# Nanobody substitutions at the surface of a DUF2642 protein

The target is a bacterial DUF2642 domain-containing protein.

Target sequence: MKKKSDMDAAVAEDPLLRGLIEALGRKVEILAFGVSYIGKLESVDIDNGLAVIVDDEDRAMIELERITSLSLISS

Starting nanobody, numbered sequentially like the target: QVQLVESGGGLAQAGGSLRLSCAASGRTDDIYLIAWFRQPPGKEREFVAAGFWSSGTTYYADSVKGRFTISRDNAKNTVYLQMNSLKPEDTAVYYCAALVRGSSPSEIDRTYWGQGTQVTVSS

The two are predicted to dock like this:
Amino acid sequence: MKKKSDMDAAVAEDPLLRGLIEALGRKVEILAFGVSYIGKLESVDIDNGLAVIVDDEDRAMIELERITSLSLISS
Amino acid sequence: QVQLVESGGGLAQAGGSLRLSCAASGRTDDIYLIAWFRQPPGKEREFVAAGFWSSGTTYYADSVKGRFTISRDNAKNTVYLQMNSLKPEDTAVYYCAALVRGSSPSEIDRTYWGQGTQVTVSS
């Protein structure tokens, strides 16, 4: 059984998860299964493996395991 | 619901120190990460430091590593950012943010933000 401290360390060492945390509140482009999602990174749900982005009226929940790239977009 | 209030900002001289506080209230048992961000004048908000609530694992942006330290007072729901060797480039509004676990299996995690505290470093 994994301890919470082991999971926290794994998050801190994972470039994607670290990048998502660092990008909170910023406009991002996420590629997942070849689809581009653009919007503000509102939250990361590490327990359920989701990134949540919002664009005006739309909200997308993107499975972390499907993300192939993350980029910050200047507004 | 989680509320965050930053304090401790102000004017400092280059080479000086300041300690920022981020006081959390509400559903504080569900917080799993607190992070500090800053927005310099005319620039985009940028990451400064992060700390995991329970484990105390921390990491920092390269620009502040070795100068800034994030810590937590477990008896108080308060996270600190100790800023040493301050530079004029550290001038910014500093924000704390909390990643908070959803309260039920169907509720996703959410990010809550403070209103910010101004730090000004003169040369």

Every structure and binding outcome described here is a computational prediction, not a measurement.

## Position 52 in CDR2

What does F52Y/L99Y do to the starting design, which is the reference in round 1? The modelled interaction gets much weaker. In the reference, the binder's Phe52 rests against Asp8 and Val11 on a target helix, while Leu99 in CDR3 only grazes the target's Val44. With tyrosines at both positions, no reliable binding pose emerges, and this round cannot divide the blame.

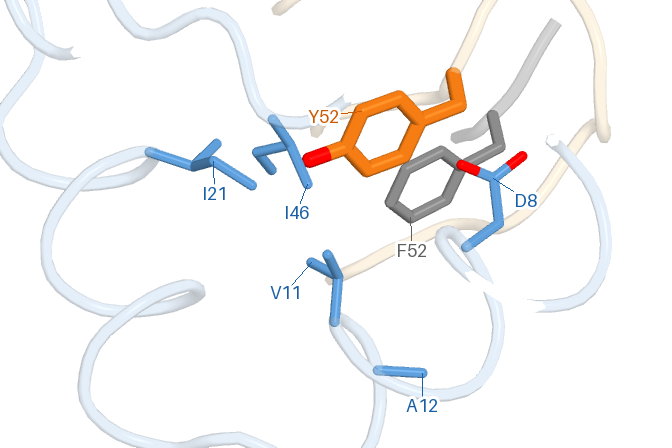
F52Y near target Asp8, Val11 and Ala12, with the old side chain in gray, the new one in orange and target residues in blue. Dashes in these pictures mark polar contacts in a single prediction; the description keeps to bonds found in a majority of the models.

How does F52Y/R110H fare in round 2? It underperforms badly in silico. In the reference, Arg110 in CDR3 forms a salt bridge with the target's Glu42, though it also lies near the target's like-charged Arg59. A mostly neutral histidine would ease both the attraction and the repulsion, but the variant's placement is too uncertain to show either.

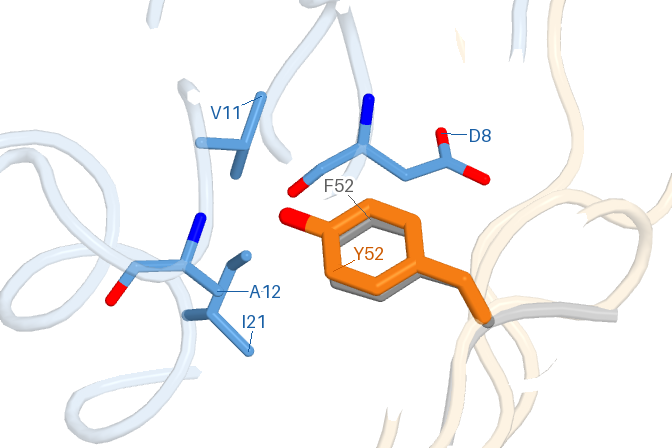
F52Y near target Asp8, Val11 and Ala12, with the variant overlaid on the reference pose.

What follows from F52K/R101Y in round 3? The predicted effect is strongly negative. Lysine replaces the ring lying on the target's Val11 with a flexible, charged chain. Tyrosine removes the charge that lets Arg101 in CDR3 pair with the target's Asp47, near the like-charged Lys4. Either loss could matter, and there is no dependable pose to inspect.

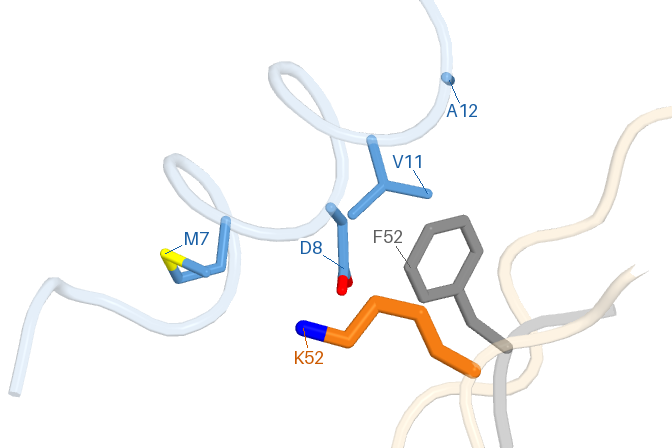
F52K near target Met7, Asp8 and Val11.

What does F52Y do alone in round 4? It is predicted to diminish binding sharply. A single added hydroxyl is enough to leave the nanobody without a well-defined pose. The spot beside the target's Asp8 and Val11 probably accommodates a polar tip poorly. This substitution could account for rounds 1 and 2, so those say little about its partners.

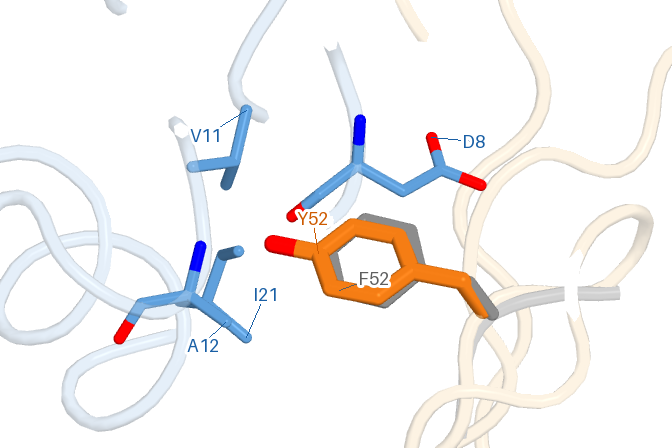
F52Y near target Asp8, Val11 and Ile21, with the variant overlaid on the reference pose.

## Across the three CDR loops

How does the interface respond to T57V in round 5? The modelled interaction is essentially unchanged. Thr57 in CDR2 brushes the target's Asp8 and Ala12, whereas valine, similar in shape but nonpolar, sits against Asp8 and Ala9. The closer contact brings no clear benefit, and the starting design remains the reference.

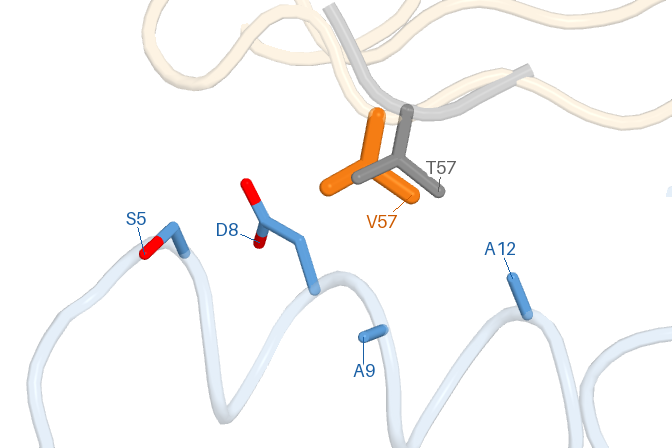
T57V near target Asp8, Ala9 and Ala12.

What is the effect of Y32Q in round 6? The modelled interface improves, and this variant becomes the reference. Tyr32 in CDR1 hydrogen-bonds to the backbone of the target's Val44 and leans on Ile46, while glutamine only skims Ile46 and Asp47. Elsewhere, the binder's Thr57 settles against target Asp8 and its Leu99 against Ile46, and its Arg110 leaves both Glu42 and Arg59. The local contacts do not explain the gain, but removing the bulky ring may let other residues seat better.

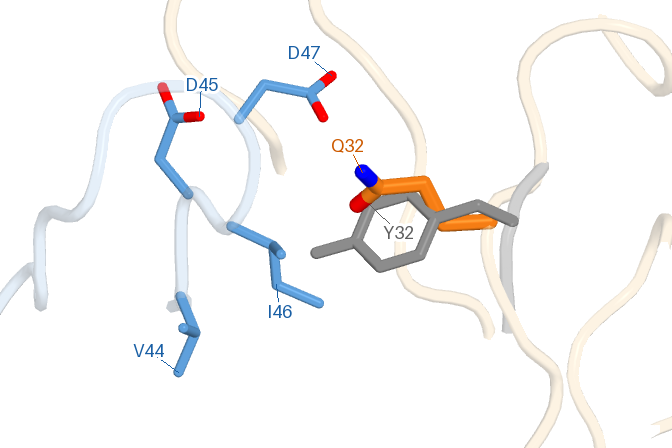
Y32Q near target Val44, Ile46 and Asp47.

What does I108Y change in round 7? It performs about as well as the reference in silico and is not kept. Ile108 in CDR3 lies on the target's strand residues Val52 and Met61. Tyrosine retains both, reaches Asp45 and Arg59, and hydrogen-bonds to Glu42 and Arg59. Those bonds may merely replace ones the charged groups would make with water.

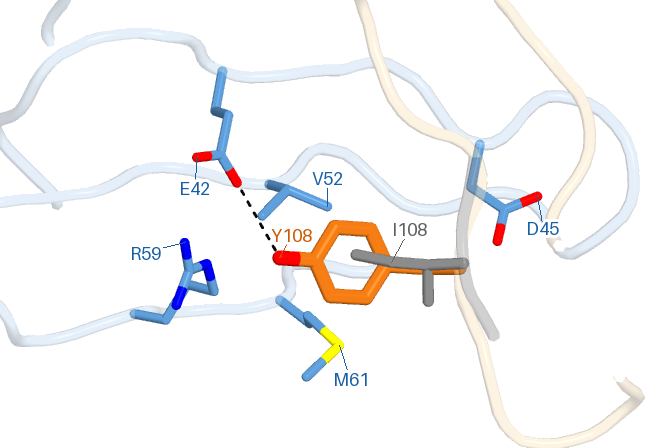
I108Y near target Glu42, Val52, Arg59 and Met61.

Where does F52E lead in round 8? The modelled interaction gets weaker. Glutamate gives up the ring's contacts with the target's Asp8 and Val11 and makes only glancing ones with Leu17 and Ile46. The nanobody shifts: its Gln32 gains hydrogen bonds to the backbone of target Ile46 and Asp47, but its framework Glu44 loses Arg26 and Ser75. An acid seems a poor match for a partly nonpolar patch that already holds an aspartate.

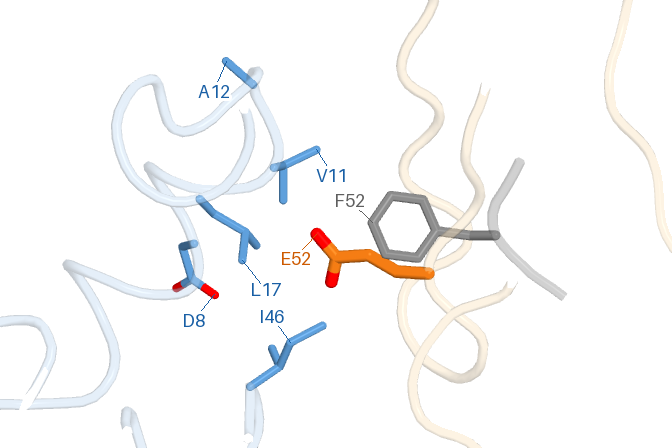
F52E near target Asp8, Val11, Leu17 and Ile46.

And L99I in round 9? The predicted effect is neutral, so the reference stands. Leucine touches the target's Ile46, while isoleucine touches Leu24 instead. Nearby, the binder's Asp109 trades a hydrogen bond with Ser43 for one with the Ile46 backbone, its Thr111 loses the Glu42 backbone, and its Ile108 leaves Val52. Either aliphatic side chain appears acceptable here.

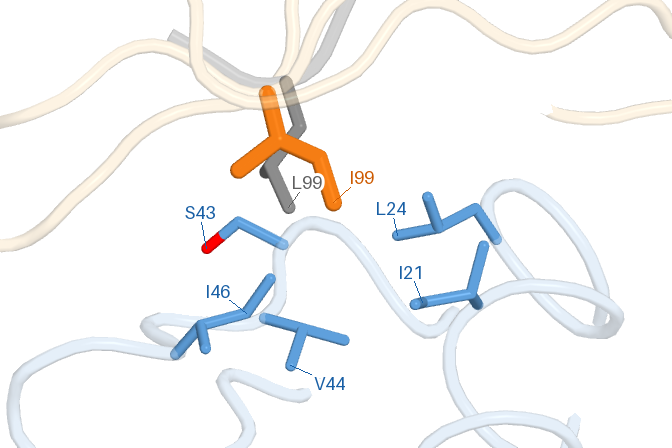
L99I near target Leu24, Val44 and Ile46.

## Position 59 and the helix carrying Arg18

How does F52L/Y59D compare with the reference in round 10? The modelled interface deteriorates greatly. Leu52 keeps the contacts with target Asp8 and Val11. In CDR2, Tyr59 covers the target's Ala12 and Arg18, whereas aspartate keeps only Arg18 and brings a negative charge near Glu22. The binder's Ser55 and Thr57 also lose their packing on Ser5 and Asp8, respectively. Aspartate is a plausible cause, though the smaller leucine may contribute.

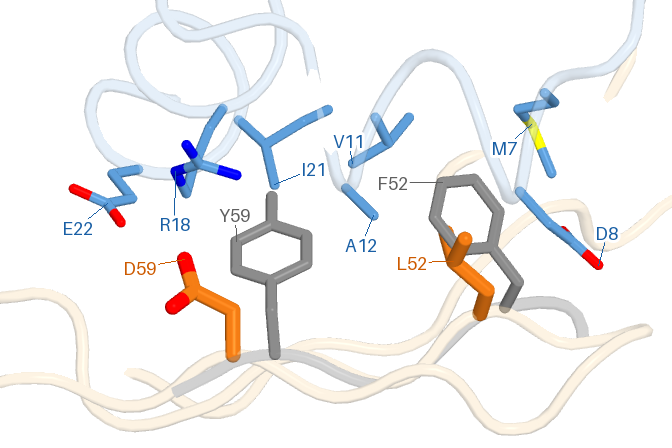
F52L/Y59D near target Asp8, Val11, Arg18 and Glu22.

What about Y59D/D109R in round 11? This pair is predicted to diminish binding greatly. Asp59 forms a salt bridge with the target's Arg18 but again lies near Glu22 and loses Ala12. In the reference, Asp109 in CDR3 rests on the target's Asp45 and bonds to Ser43 through its own backbone, despite the negative charges of Asp45 and Asp47. Arginine might seem suited to those acids, yet it makes no lasting contact with the target. Either substitution could be responsible.

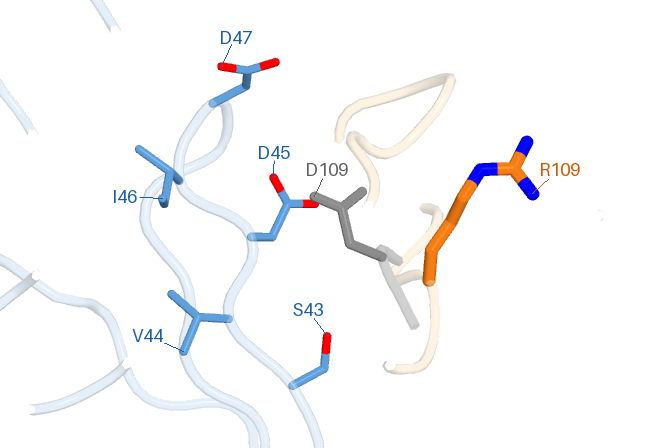
D109R near target Ser43, Asp45 and Asp47.

What comes of Y59F in round 12? The modelled interaction gets stronger, making this the new reference, with Y32Q retained. Phenylalanine keeps the contacts with the target's Ala12 and Arg18 and adds Ile21. Without the hydroxyl, the ring can probably settle further into this nonpolar patch. The binder's Asp109 also no longer sits close to the target's Asp47.

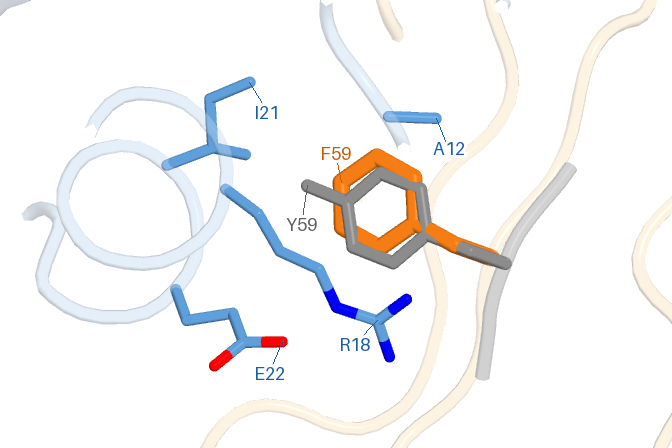
Y59F near target Ala12, Arg18 and Ile21.

How does F59Y/T111N perform in round 13? It underperforms the reference by a wide margin in silico. The restored tyrosine lies on the target's Arg18 and Glu22, away from Ala12 and Ile21. Thr111 in CDR3 hydrogen-bonds to the target's Ser43 and the Glu42 backbone, and asparagine keeps only the latter bond. The binder's Tyr60 also loses its backbone bond to Arg18. Undoing round 12 should cost something, and the size of the drop suggests that Asn111 adds to it.

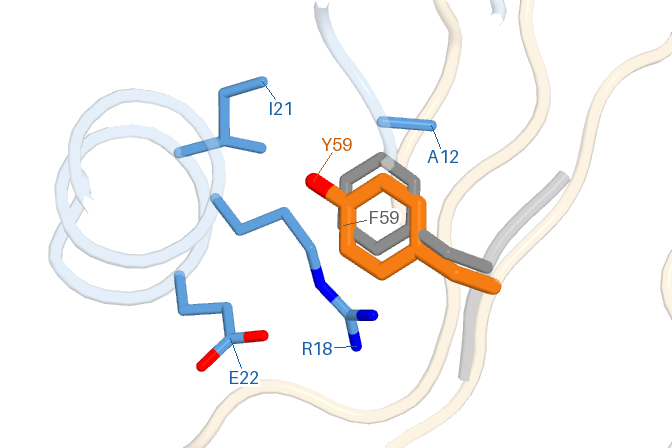
F59Y near target Ala12, Arg18, Ile21 and Glu22.

What happens with S55K/F59D in round 14? The predicted effect is heavily negative. Ser55 in CDR2 nestles against the target's Ser5 and Asp8 and hydrogen-bonds to Asp8, while the longer lysine just brushes Ala9. Asp59 pairs with the target's Arg18 but sits near Glu22 and abandons Ala12 and Ile21. The salt bridge does not rescue the design, although the two substitutions cannot be judged separately.

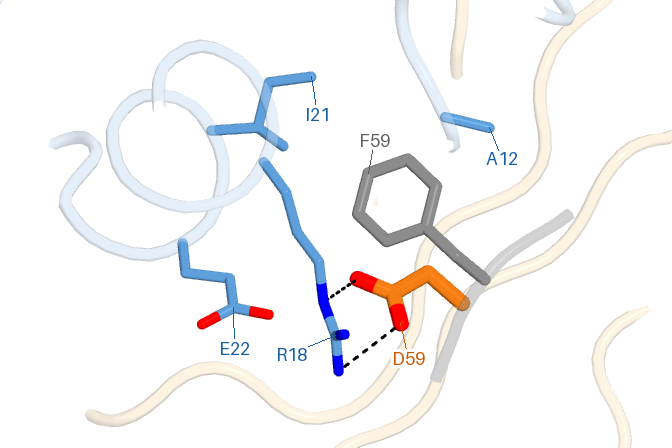
F59D near target Arg18, Ile21 and Glu22.

What does F59R do in round 15? The modelled interaction gets far weaker. The binder's new arginine lies against the target's Arg18, putting positive charges together, and loses Ala12 and Ile21. The binder's Ser55 loses its hydrogen bond to Asp8 as well. With both Arg18 and Glu22 nearby on the target, either charge at position 59 meets a like one, which may be why a neutral ring does best.

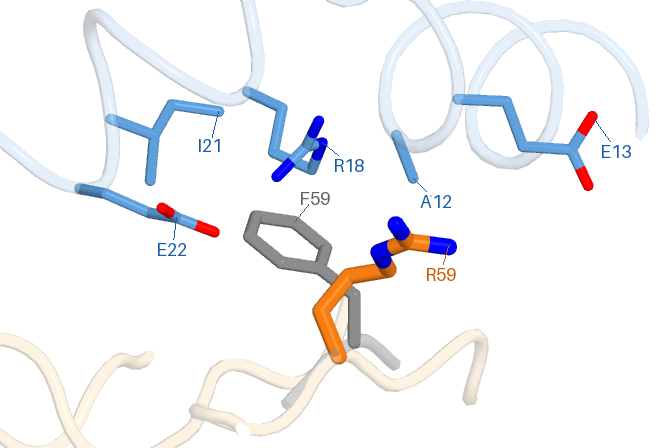
F59R near target Arg18, Ile21 and Glu22.

## CDR3 and CDR2 at the Ile46 loop and the Asp8 helix

How does L99Y fare by itself in round 16? The modelled interface deteriorates markedly. Leucine's contact with the target's Ile46 gives way to tyrosine contacts with Ile21 and Leu24, including a hydrogen bond to the Ile21 backbone. The pose moves, taking the binder's Ile108 off Val52 and Met61 and its Thr57 off Asp8. Since isoleucine is tolerated, the ring is probably too large for this site.

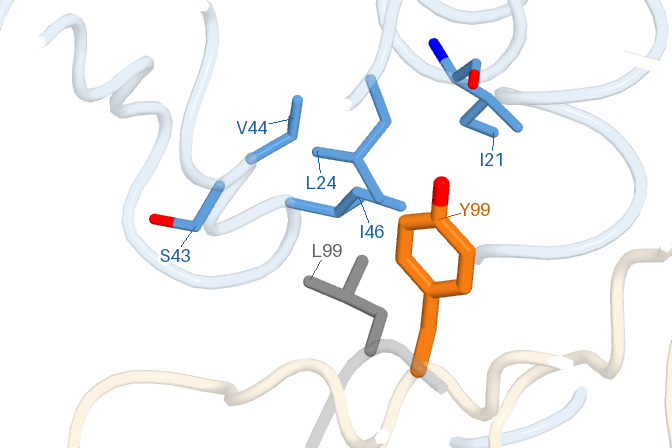
L99Y near target Ile21, Leu24 and Ile46.

What is the result of T57V/D109N in round 17? The pair is predicted to boost binding and joins Y32Q and Y59F in the reference. Val57 adds the target's Ala9 to the contact with Asp8. Asn109 keeps aspartate's backbone bonds to target Ser43 and Asp45, sheds the negative charge beside Asp45, and adds a hydrogen bond to the Val44 backbone. The binder's Gln32 also gains a bond to Asp47. The neutral result for T57V in round 5 points toward D109N, but that was a different background and D109N is never tested alone.

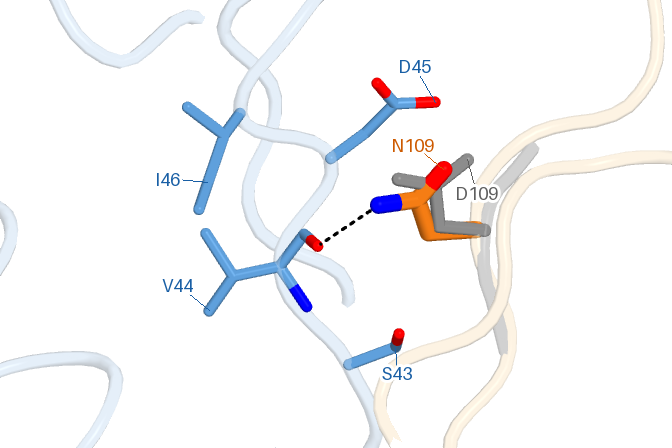
D109N near target Ser43, Val44 and Asp45.

How does this reference respond to F52Y in round 18? The predicted effect is negative, though milder than in round 4. A pose survives, with Tyr52 on the target's Val11 and Ala12 instead of Asp8 and Val11, and the binder's Phe59 loses Ala12. The hydroxyl seems to displace the ring at its neighbour's expense.

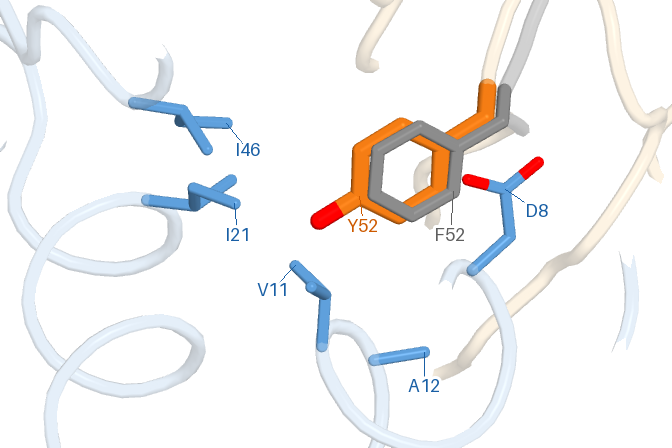
F52Y near target Asp8, Val11 and Ala12.

What does F52R/V57Y bring in round 19? The variant severely underperforms in silico. Arginine puts a long, charged chain where phenylalanine meets the target's Asp8 and Val11, and tyrosine puts a large ring where valine meets Asp8 and Ala9. No trustworthy pose results, so the separate effects remain unknown.

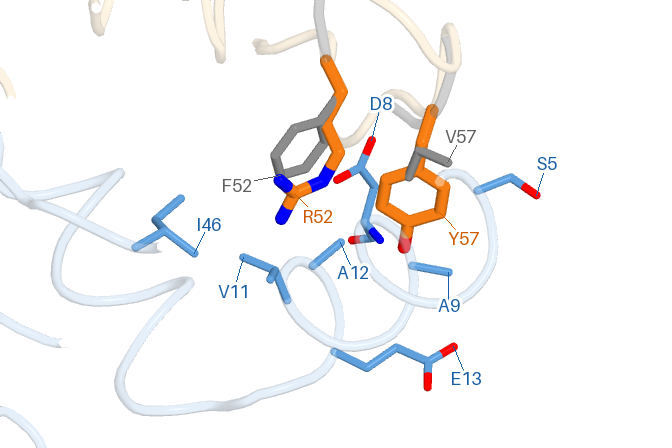
F52R/V57Y near target Asp8, Ala9 and Val11, with the variant overlaid on the reference pose.

## The whole interface

The best design is the round 17 reference, Y32Q/T57V/Y59F/D109N. It far outperforms the starting nanobody in silico, and its interface is predicted with confidence.

Its sequence: QVQLVESGGGLAQAGGSLRLSCAASGRTDDIQLIAWFRQPPGKEREFVAAGFWSSGVTFYADSVKGRFTISRDNAKNTVYLQMNSLKPEDTAVYYCAALVRGSSPSEINRTYWGQGTQVTVSS

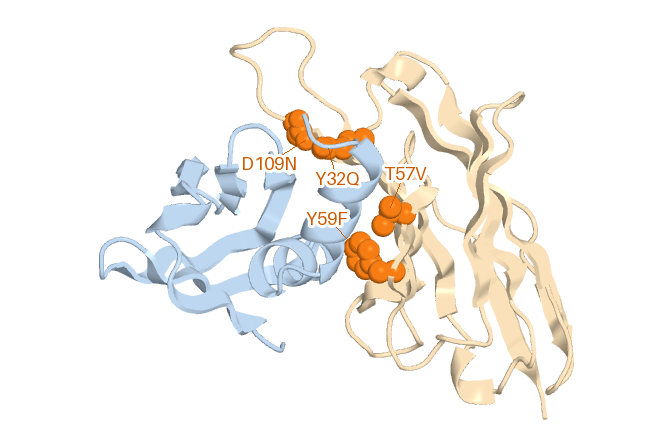
The final complex, with the target in pale blue, the binder in pale orange and the side chains that differ from the start as orange spheres.

On the target's helices, the predictions favor nonpolar rings from the binder: Phe52 against Asp8 and Val11, and Phe59 against Ala12, Arg18 and Ile21. Between them, the small Ser55 bonds to Asp8, and position 57 accepts valine or threonine.

Along the target's Glu42 to Asp47 stretch, they favor neutral hydrogen-bonding residues: the binder's Gln32, Asn109 and Thr111. The binder's Arg101 supplies a salt bridge to Asp47, its position 99 suits a medium-sized aliphatic side chain, and its position 108 tolerates isoleucine or tyrosine against Met61. The framework also contributes, with Phe37 and Trp113 on target Leu24, Phe47 on Glu22, and Glu44 and Arg45 at Arg26, though none of these is varied.

The predictions argue against a hydroxyl or a charge at binder positions 52 and 59, and against a bulky ring at 99. They also discourage adding a charge simply because an opposite one is nearby, since an extra salt bridge or hydrogen bond does not make up for lost packing in these models.